The target is a DUF4936 domain-containing protein.

Target sequence: MTVRIDYFVYYRIEAGREAELLAALATMQASLHAATGIAGRVRRRLDDPSTWMESYEGVSDQYEFEIELGSHAFRHGLYELLAEGSRRHMERFRAPG

Starting nanobody, numbered sequentially along the chain: QLQLVESGGGLVQAGGSMRLSCAASGTLIDVIVGWHRQAPGKQRELVAKIWGGRPVYDDSVKGRFTISRDNTKNTVYLQMNSLKVEDTAVYYCAALDFGAGSKKYWGQGTQVTVSS

In silico complex, binder last:
Amino acid sequence: MTVRIDYFVYYRIEAGREAELLAALATMQASLHAATGIAGRVRRRLDDPSTWMESYEGVSDQYEFEIELGSHAFRHGLYELLAEGSRRHMERFRAPG
Amino acid sequence: QLQLVESGGGLVQAGGSMRLSCAASGTLIDVIVGWHRQAPGKQRELVAKIWGGRPVYDDSVKGRFTISRDNTKNTVYLQMNSLKVEDTAVYYCAALDFGAGSKKYWGQGTQVTVSS
Repeated sequence: MTVRIDYFVYYRIEAGREAELLAALATMQASLHAATGIAGRVRRRLDDPSTWMESYEGVSDQYEFEIELGSHAFRHGLYELLAEGSRRHMERFRAPG
Repeated sequence: QLQLVESGGGLVQAGGSMRLSCAASGTLIDVIVGWHRQAPGKQRELVAKIWGGRPVYDDSVKGRFTISRDNTKNTVYLQMNSLKVEDTAVYYCAALDFGAGSKKYWGQGTQVTVSS
């Protein structure tokens, strides 16, 4: 039985860079989906609007996906958008049972 | 504190080649290193960047420029071939340390002048 992994990636962005982030995420998630078949989503933290989260669900090849995620984030300029003192935090979850 | 020192700039004829170097005062393991340029009257623009051996290029330089890294010397190179007059600019090395700090560092710049 294949283990499925859900990824949640979160970080802070400076105020005023939201449009840049959304544009970069749209292109990054499209290219990542083309490479991996995994669709991404974006959310903004309700109680701290400087914090954003990406989600990627149902991943079966952990090693390949993590390489692709990092490569596409680098290619599409997501690291450059981080607020100073922030980084891309990653949490990995599996289905209960 | 990461310090960056550029070298290798100068005057070159169109169609010629030139190699820029960016020597870092410390390890580049968790560092994105890039070359940017600023032509007279224009805004600074990304030319190429590299992380862990993975390069990314601006479309205007693809096929002509190659960015590379020497891990033993903490140095990043920009090999510029088939140079055009429009490549004339001050070239800056930049580093983004995306470890704990996400700090950005810039070199002082080196002039590249391409004559017709």

Every structure and binding outcome described here is a computational prediction, not a measurement.

## Step 1: V56D

Q: The binder's Val56, in CDR2, rests against target Phe74 and Arg75. Does the V56D variant bind more tightly or more loosely than the starting baseline?

A: More loosely, by prediction, so the baseline stays. No reliable pose emerges. Although Arg75 offers an opposite charge, burying a carboxylate beside Phe74 probably costs too much.

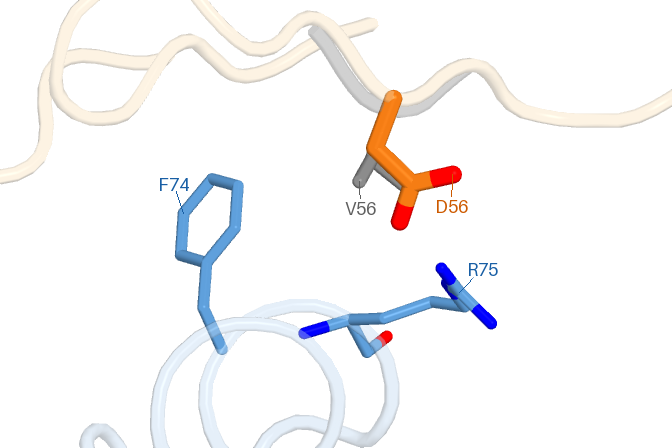
V56D laid onto the earlier pose, with the old side chain gray, the new one orange, and target Phe74 and Arg75 blue. Here and below, any dashes link polar atoms that lie close in one sampled model; a bond that most other predictions lack is treated as absent in the text.

## Step 2: V56Y and K104R

Q: Binder Val56 touches target Phe74 and Arg75, while Lys104 in CDR3 has no lasting partner. True or false: V56Y with K104R weakens binding?

A: False. Predicted binding strengthens, and both substitutions enter the baseline. Tyr56 keeps valine's partners, and Arg104 hydrogen-bonds to the target backbone at Glu80 and Leu82, despite the target's positive Arg17 nearby. The broader ring, the new bonds or both may account for the gain.

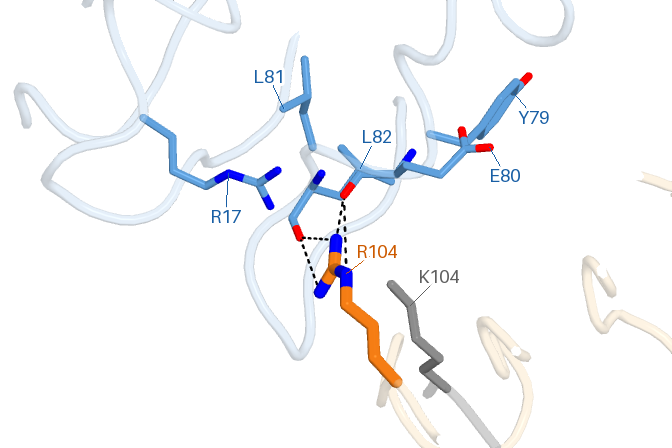
K104R with target Arg17, Tyr79, Glu80, Leu81 and Leu82.

## Step 3: K103R and R104K

Q: In CDR3, Lys103 forms a salt bridge with target Glu84, and Arg104 bonds to the target backbone. Is K103R with R104K enhancing, neutral or detrimental?

A: Detrimental to predicted affinity, so neither is kept. Arg103 preserves the bridge, but Lys104 loses the backbone bonds while staying near target Arg17. Arginine's forked tip may be better at bridging backbone carbonyls.

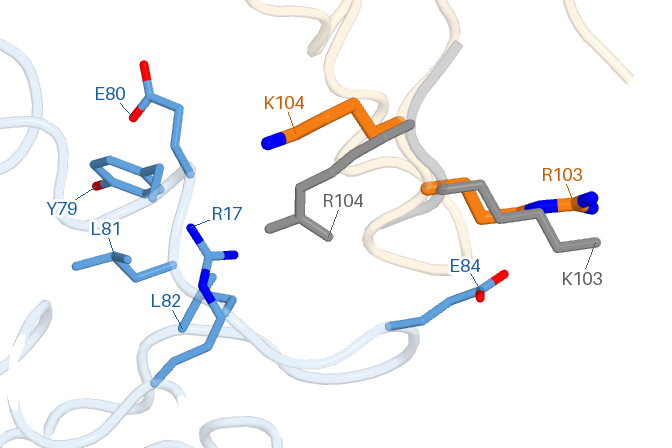
K103R and R104K with target residues including Arg17, Glu80, Leu82 and Glu84.

## Step 4: W51F and K103Y

Q: Trp51 in CDR2 lies against target Phe74 and Tyr79, and binder Lys103 pairs with target Glu84. Which way does binding move with W51F and K103Y?

A: Sharply downward in the prediction, and the baseline stands. The variant has no dependable pose. A smaller ring probably covers the aromatic patch less well, and tyrosine cannot form a salt bridge, but the effects cannot be separated.

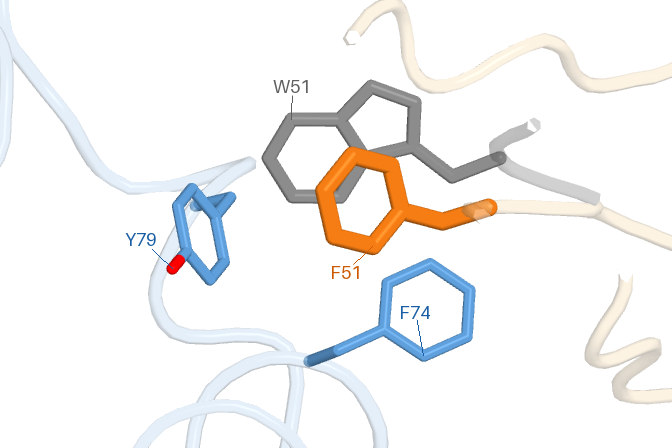
W51F with target Phe74 and Tyr79.

## Step 5: F98I

Q: Phe98 in CDR3 leans on target Tyr79. What does F98I do to the strength of the complex?

A: It greatly strengthens the modelled complex and joins the baseline. Ile98 touches the same tyrosine, so the contacts alone do not explain the gain. A branched aliphatic chain may fit against that ring more comfortably than a second ring does.

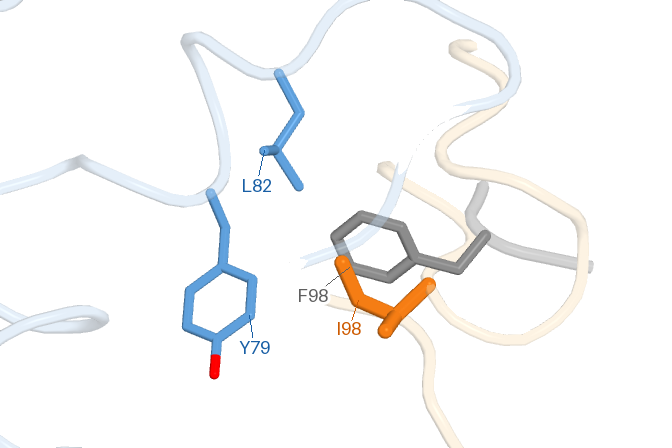
F98I with target Tyr79 and Leu82.

## Step 6: S102E and R104K

Q: Ser102 in CDR3 touches target Leu82 and hydrogen-bonds to the backbone of target Ser86. Binder Arg104 holds the target backbone at Glu80 and Leu82. Is binding tighter or looser with S102E and R104K?

A: It is predicted to be far looser, and both are dropped. No convincing pose is found. Glutamate may be too large for serine's place, compounding the likely cost of losing arginine.

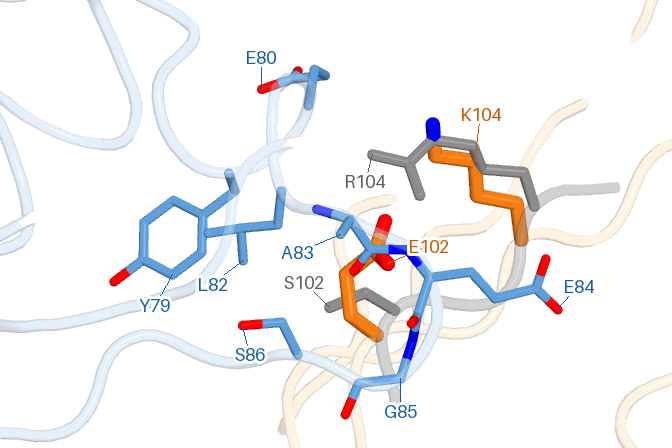
S102E and R104K with target residues including Glu80, Leu82 and Ser86.

## Step 7: L96N and R104K

Q: Leu96 in CDR3 sits against target Tyr79 and Glu80, and binder Arg104 bonds to the nearby target backbone. True or false: L96N with R104K weakens binding?

A: True, by a wide predicted margin, so the baseline holds. Asn96 trades leucine's packing for a hydrogen bond to the Tyr79 backbone. Lys104 still bonds to target Leu82 but only rests against Glu80. The new polar contact apparently cannot repay these losses.

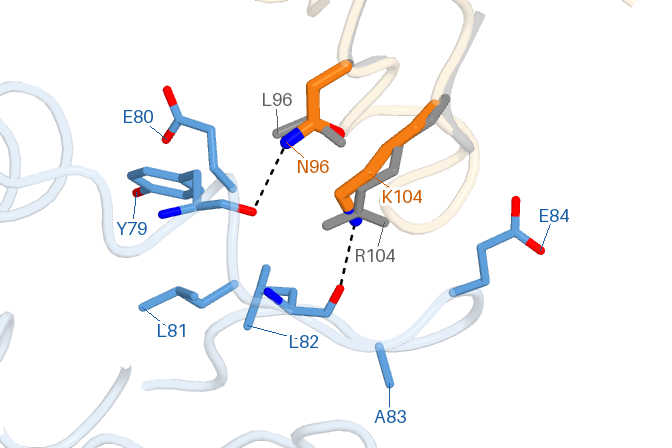
L96N and R104K with target residues Tyr79 through Glu84.

## Step 8: L96A

Q: Binder Leu96 covers target Tyr79 and Glu80. Would you class L96A as enhancing, neutral or detrimental?

A: Strongly detrimental to computed affinity, so leucine stays. The variant cannot be placed with confidence. This lone substitution shows that Leu96 matters, probably because it fills space that a methyl group leaves empty.

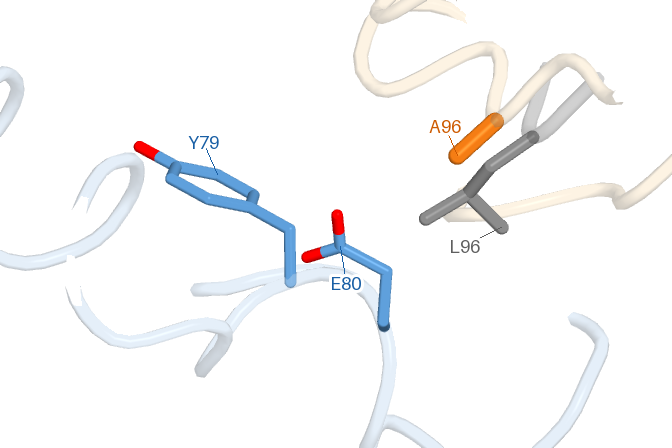
L96A with target Tyr79 and Glu80.

## Step 9: Y56R and S102R

Q: Binder Tyr56 meets target Phe74 and Arg75, and binder Ser102 meets target Leu82 and Ser86. In which direction do Y56R and S102R move binding?

A: Predicted binding falls steeply, and neither is kept. Arg56 retains the packing but brings positive charge beside Arg75. Arg102 approaches target Arg17 and bonds to the target backbone at Glu80, Leu82 and Ser86. Meanwhile, binder Gly101 and Arg104 lose their bonds to target Gly85 and Glu80, respectively. Repulsion and competition within CDR3 may both contribute.

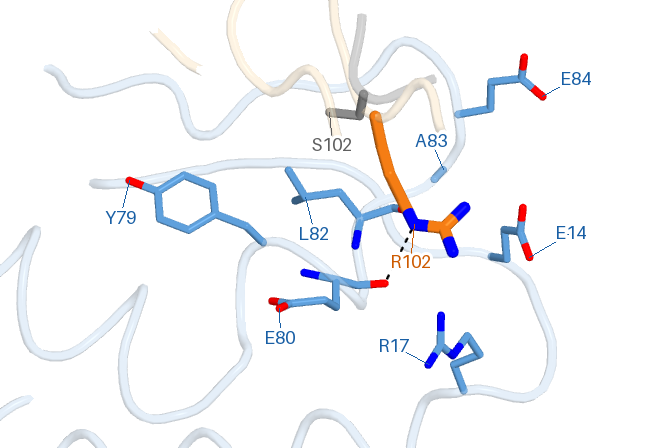
S102R with target residues including Arg17, Glu80, Leu82 and Ala83.

## Step 10: W51T and L96K

Q: Binder Trp51 and Leu96 together cover target Phe74, Tyr79 and Glu80. What do W51T and L96K do to the complex?

A: They are predicted to weaken it severely, leaving the baseline unchanged. No trustworthy pose results. Lysine could in principle pair with Glu80, but removing two large hydrophobic side chains likely outweighs any such attraction.

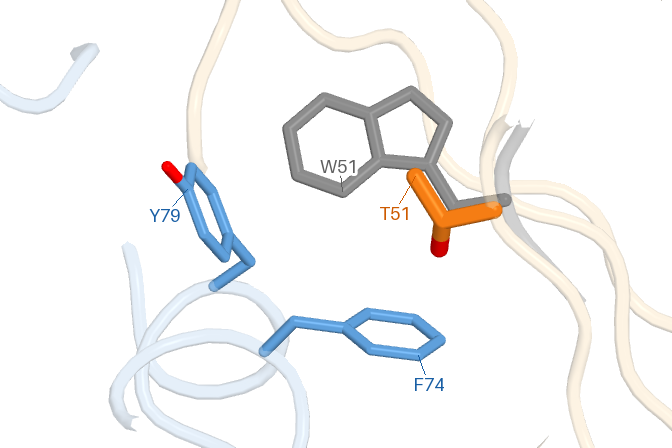
W51T laid onto the earlier pose, with target Phe74 and Tyr79.

## Step 11: R54L and I98L

Q: Arg54 in CDR2 touches target Ser71 and Phe74, and binder Ile98 touches target Tyr79. Does a variant with R54L and I98L bind more tightly or more loosely?

A: More tightly, as modelled, and it becomes the baseline. Both leucines keep their predecessors' partners. Leu54 may offer similar packing without the cost of partly burying a charge, though Leu98 could equally contribute.

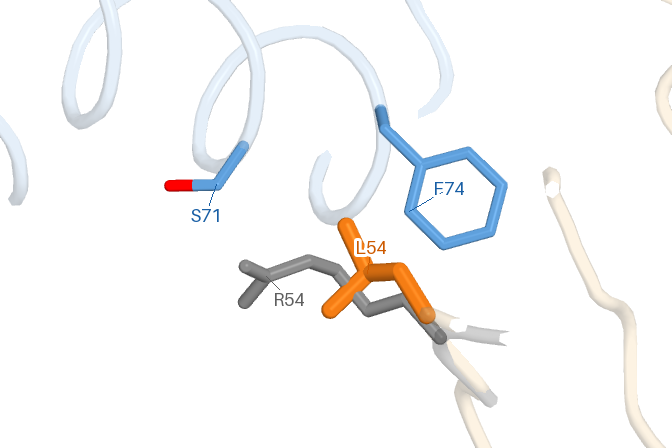
R54L with target Ser71 and Phe74.

## Step 12: K49Y and L96T

Q: Lys49 in CDR2 lies along target Phe74, bonds to its backbone and forms a salt bridge with target Glu80. Binder Leu96 contacts target Tyr79 and Glu80. True or false: K49Y with L96T makes a weaker binder?

A: True, far weaker by prediction, so both are discarded. The binder shifts: Tyr49 hydrogen-bonds to target Ser71 and Arg75, Thr96 moves onto Phe74, and binder Leu54 loses its contacts. Losing the hold on Tyr79 and Glu80 may be what lets it slide.

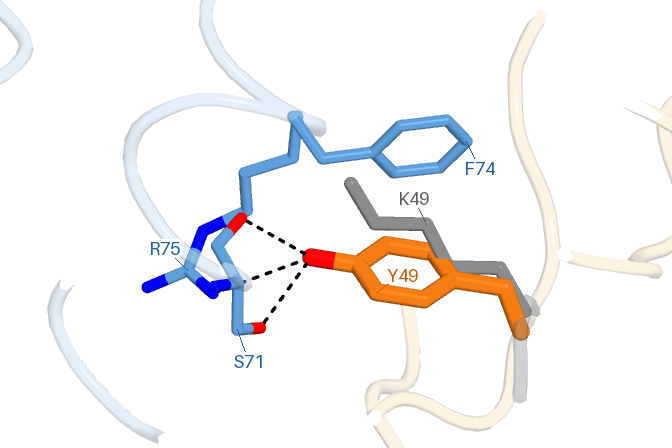
K49Y with target Ser71, Phe74 and Arg75, the old binder laid onto the new pose.

## Step 13: L96P

Q: Binder Leu96 nestles against target Tyr79 and Glu80. Is L96P enhancing, neutral or detrimental?

A: Highly detrimental to predicted affinity, and it is not kept. The pose is too uncertain to interpret. Proline lacks leucine's reach and may also distort the base of CDR3.

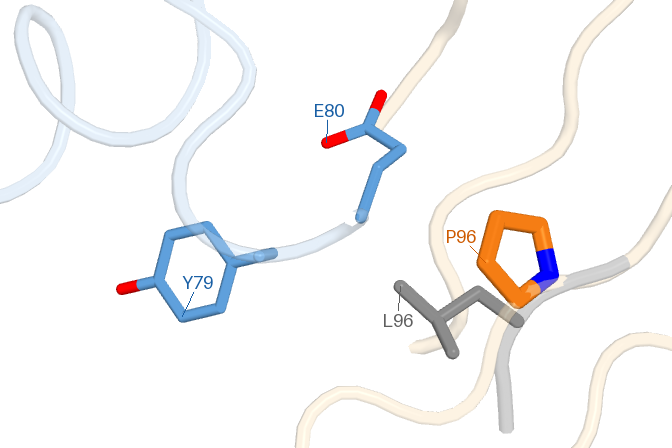
L96P laid onto the earlier pose, with target Tyr79 and Glu80.

## Step 14: Y56V and L96I

Q: Binder Tyr56 contacts target Phe74 and Arg75, and binder Leu96 contacts target Tyr79 and Glu80. Where does binding go with Y56V and L96I?

A: Downward in the prediction, so the baseline remains. Val56 keeps both partners, but Ile96 loses Tyr79. Binder Arg104 gains hydrogen bonds to target Tyr79 and Glu84, apparently too little to offset the smaller valine, isoleucine's different branching, or both.

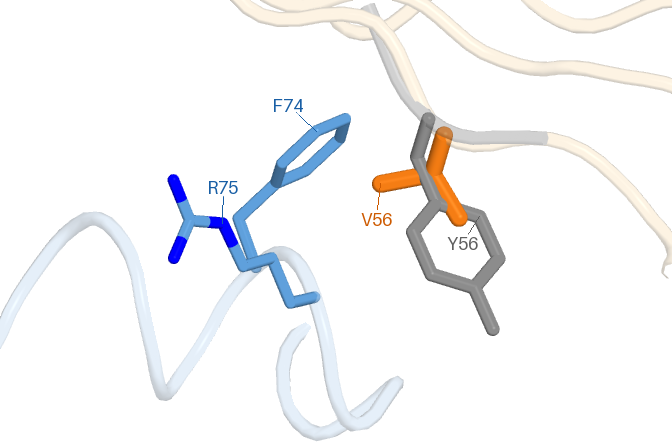
Y56V with target Phe74 and Arg75.

## Step 15: S102H

Q: Binder Ser102 touches target Leu82 and bonds to the backbone of target Ser86. How does S102H affect the strength of the complex?

A: It greatly weakens the modelled complex, so serine stays. His102 keeps both interactions and also touches target Arg87, so the contacts do not explain the drop. The bulkier ring may strain the loop's fit.

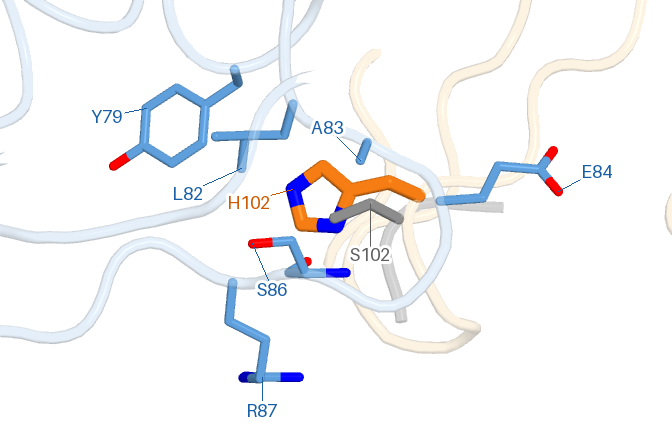
S102H with target residues including Leu82, Ser86 and Arg87.

## Step 16: L96N and K103R

Q: Binder Leu96 rests on target Tyr79 and Glu80, while binder Lys103 now only grazes target Glu84. Do L96N and K103R tighten or loosen binding?

A: They loosen predicted binding greatly, and neither is kept. Arg103 forms a salt bridge with Glu84, but Asn96 loses Tyr79, and binder Gly101 and Arg104 lose their bonds to target Gly85 and Glu80. Leucine may help seat the whole loop.

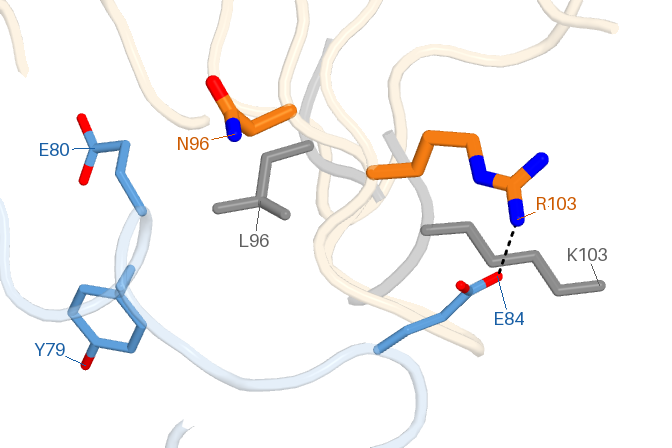
L96N and K103R with target Tyr79, Glu80 and Glu84.

## What this target wants

The best design carries R54L, V56Y, F98L and K104R, and is predicted to bind far better than the start, in a confidently modelled pose.

Final sequence: QLQLVESGGGLVQAGGSMRLSCAASGTLIDVIVGWHRQAPGKQRELVAKIWGGLPYYDDSVKGRFTISRDNTKNTVYLQMNSLKVEDTAVYYCAALDLGAGSKRYWGQGTQVTVSS

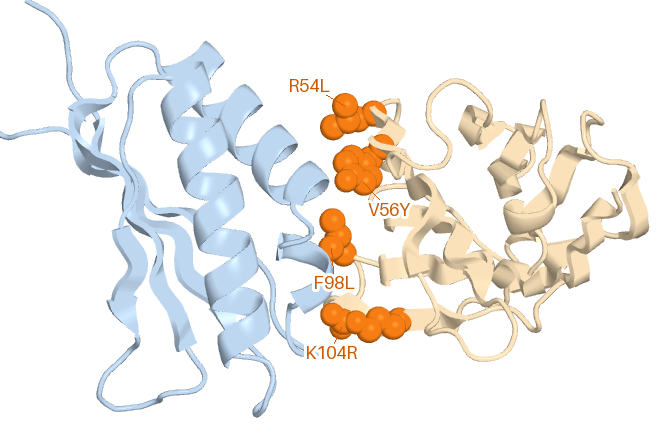
The final complex, with the target pale blue, the binder pale orange and side chains that differ from the start as orange spheres.

The predictions favor hydrophobic cover over target Phe74 and Tyr79, supplied by binder Ile32, Trp51, Leu54, Tyr56, Leu96 and Leu98. The clearest preferences are leucine at 96, where every variant with a replacement fares worse, and an aliphatic side chain over phenylalanine at 98. Support for Leu54 and Tyr56 comes only from paired substitutions.

Around that patch, the favored designs pair binder Lys49 with target Glu80 and hold the target backbone through binder Gly101, a small serine at 102 and arginine at 104. The predictions argue against charge at 56, bulk at 102 and, less certainly, replacing Lys49 or shrinking Trp51. They do not favor trading close hydrophobic packing for an extra hydrogen bond or salt bridge.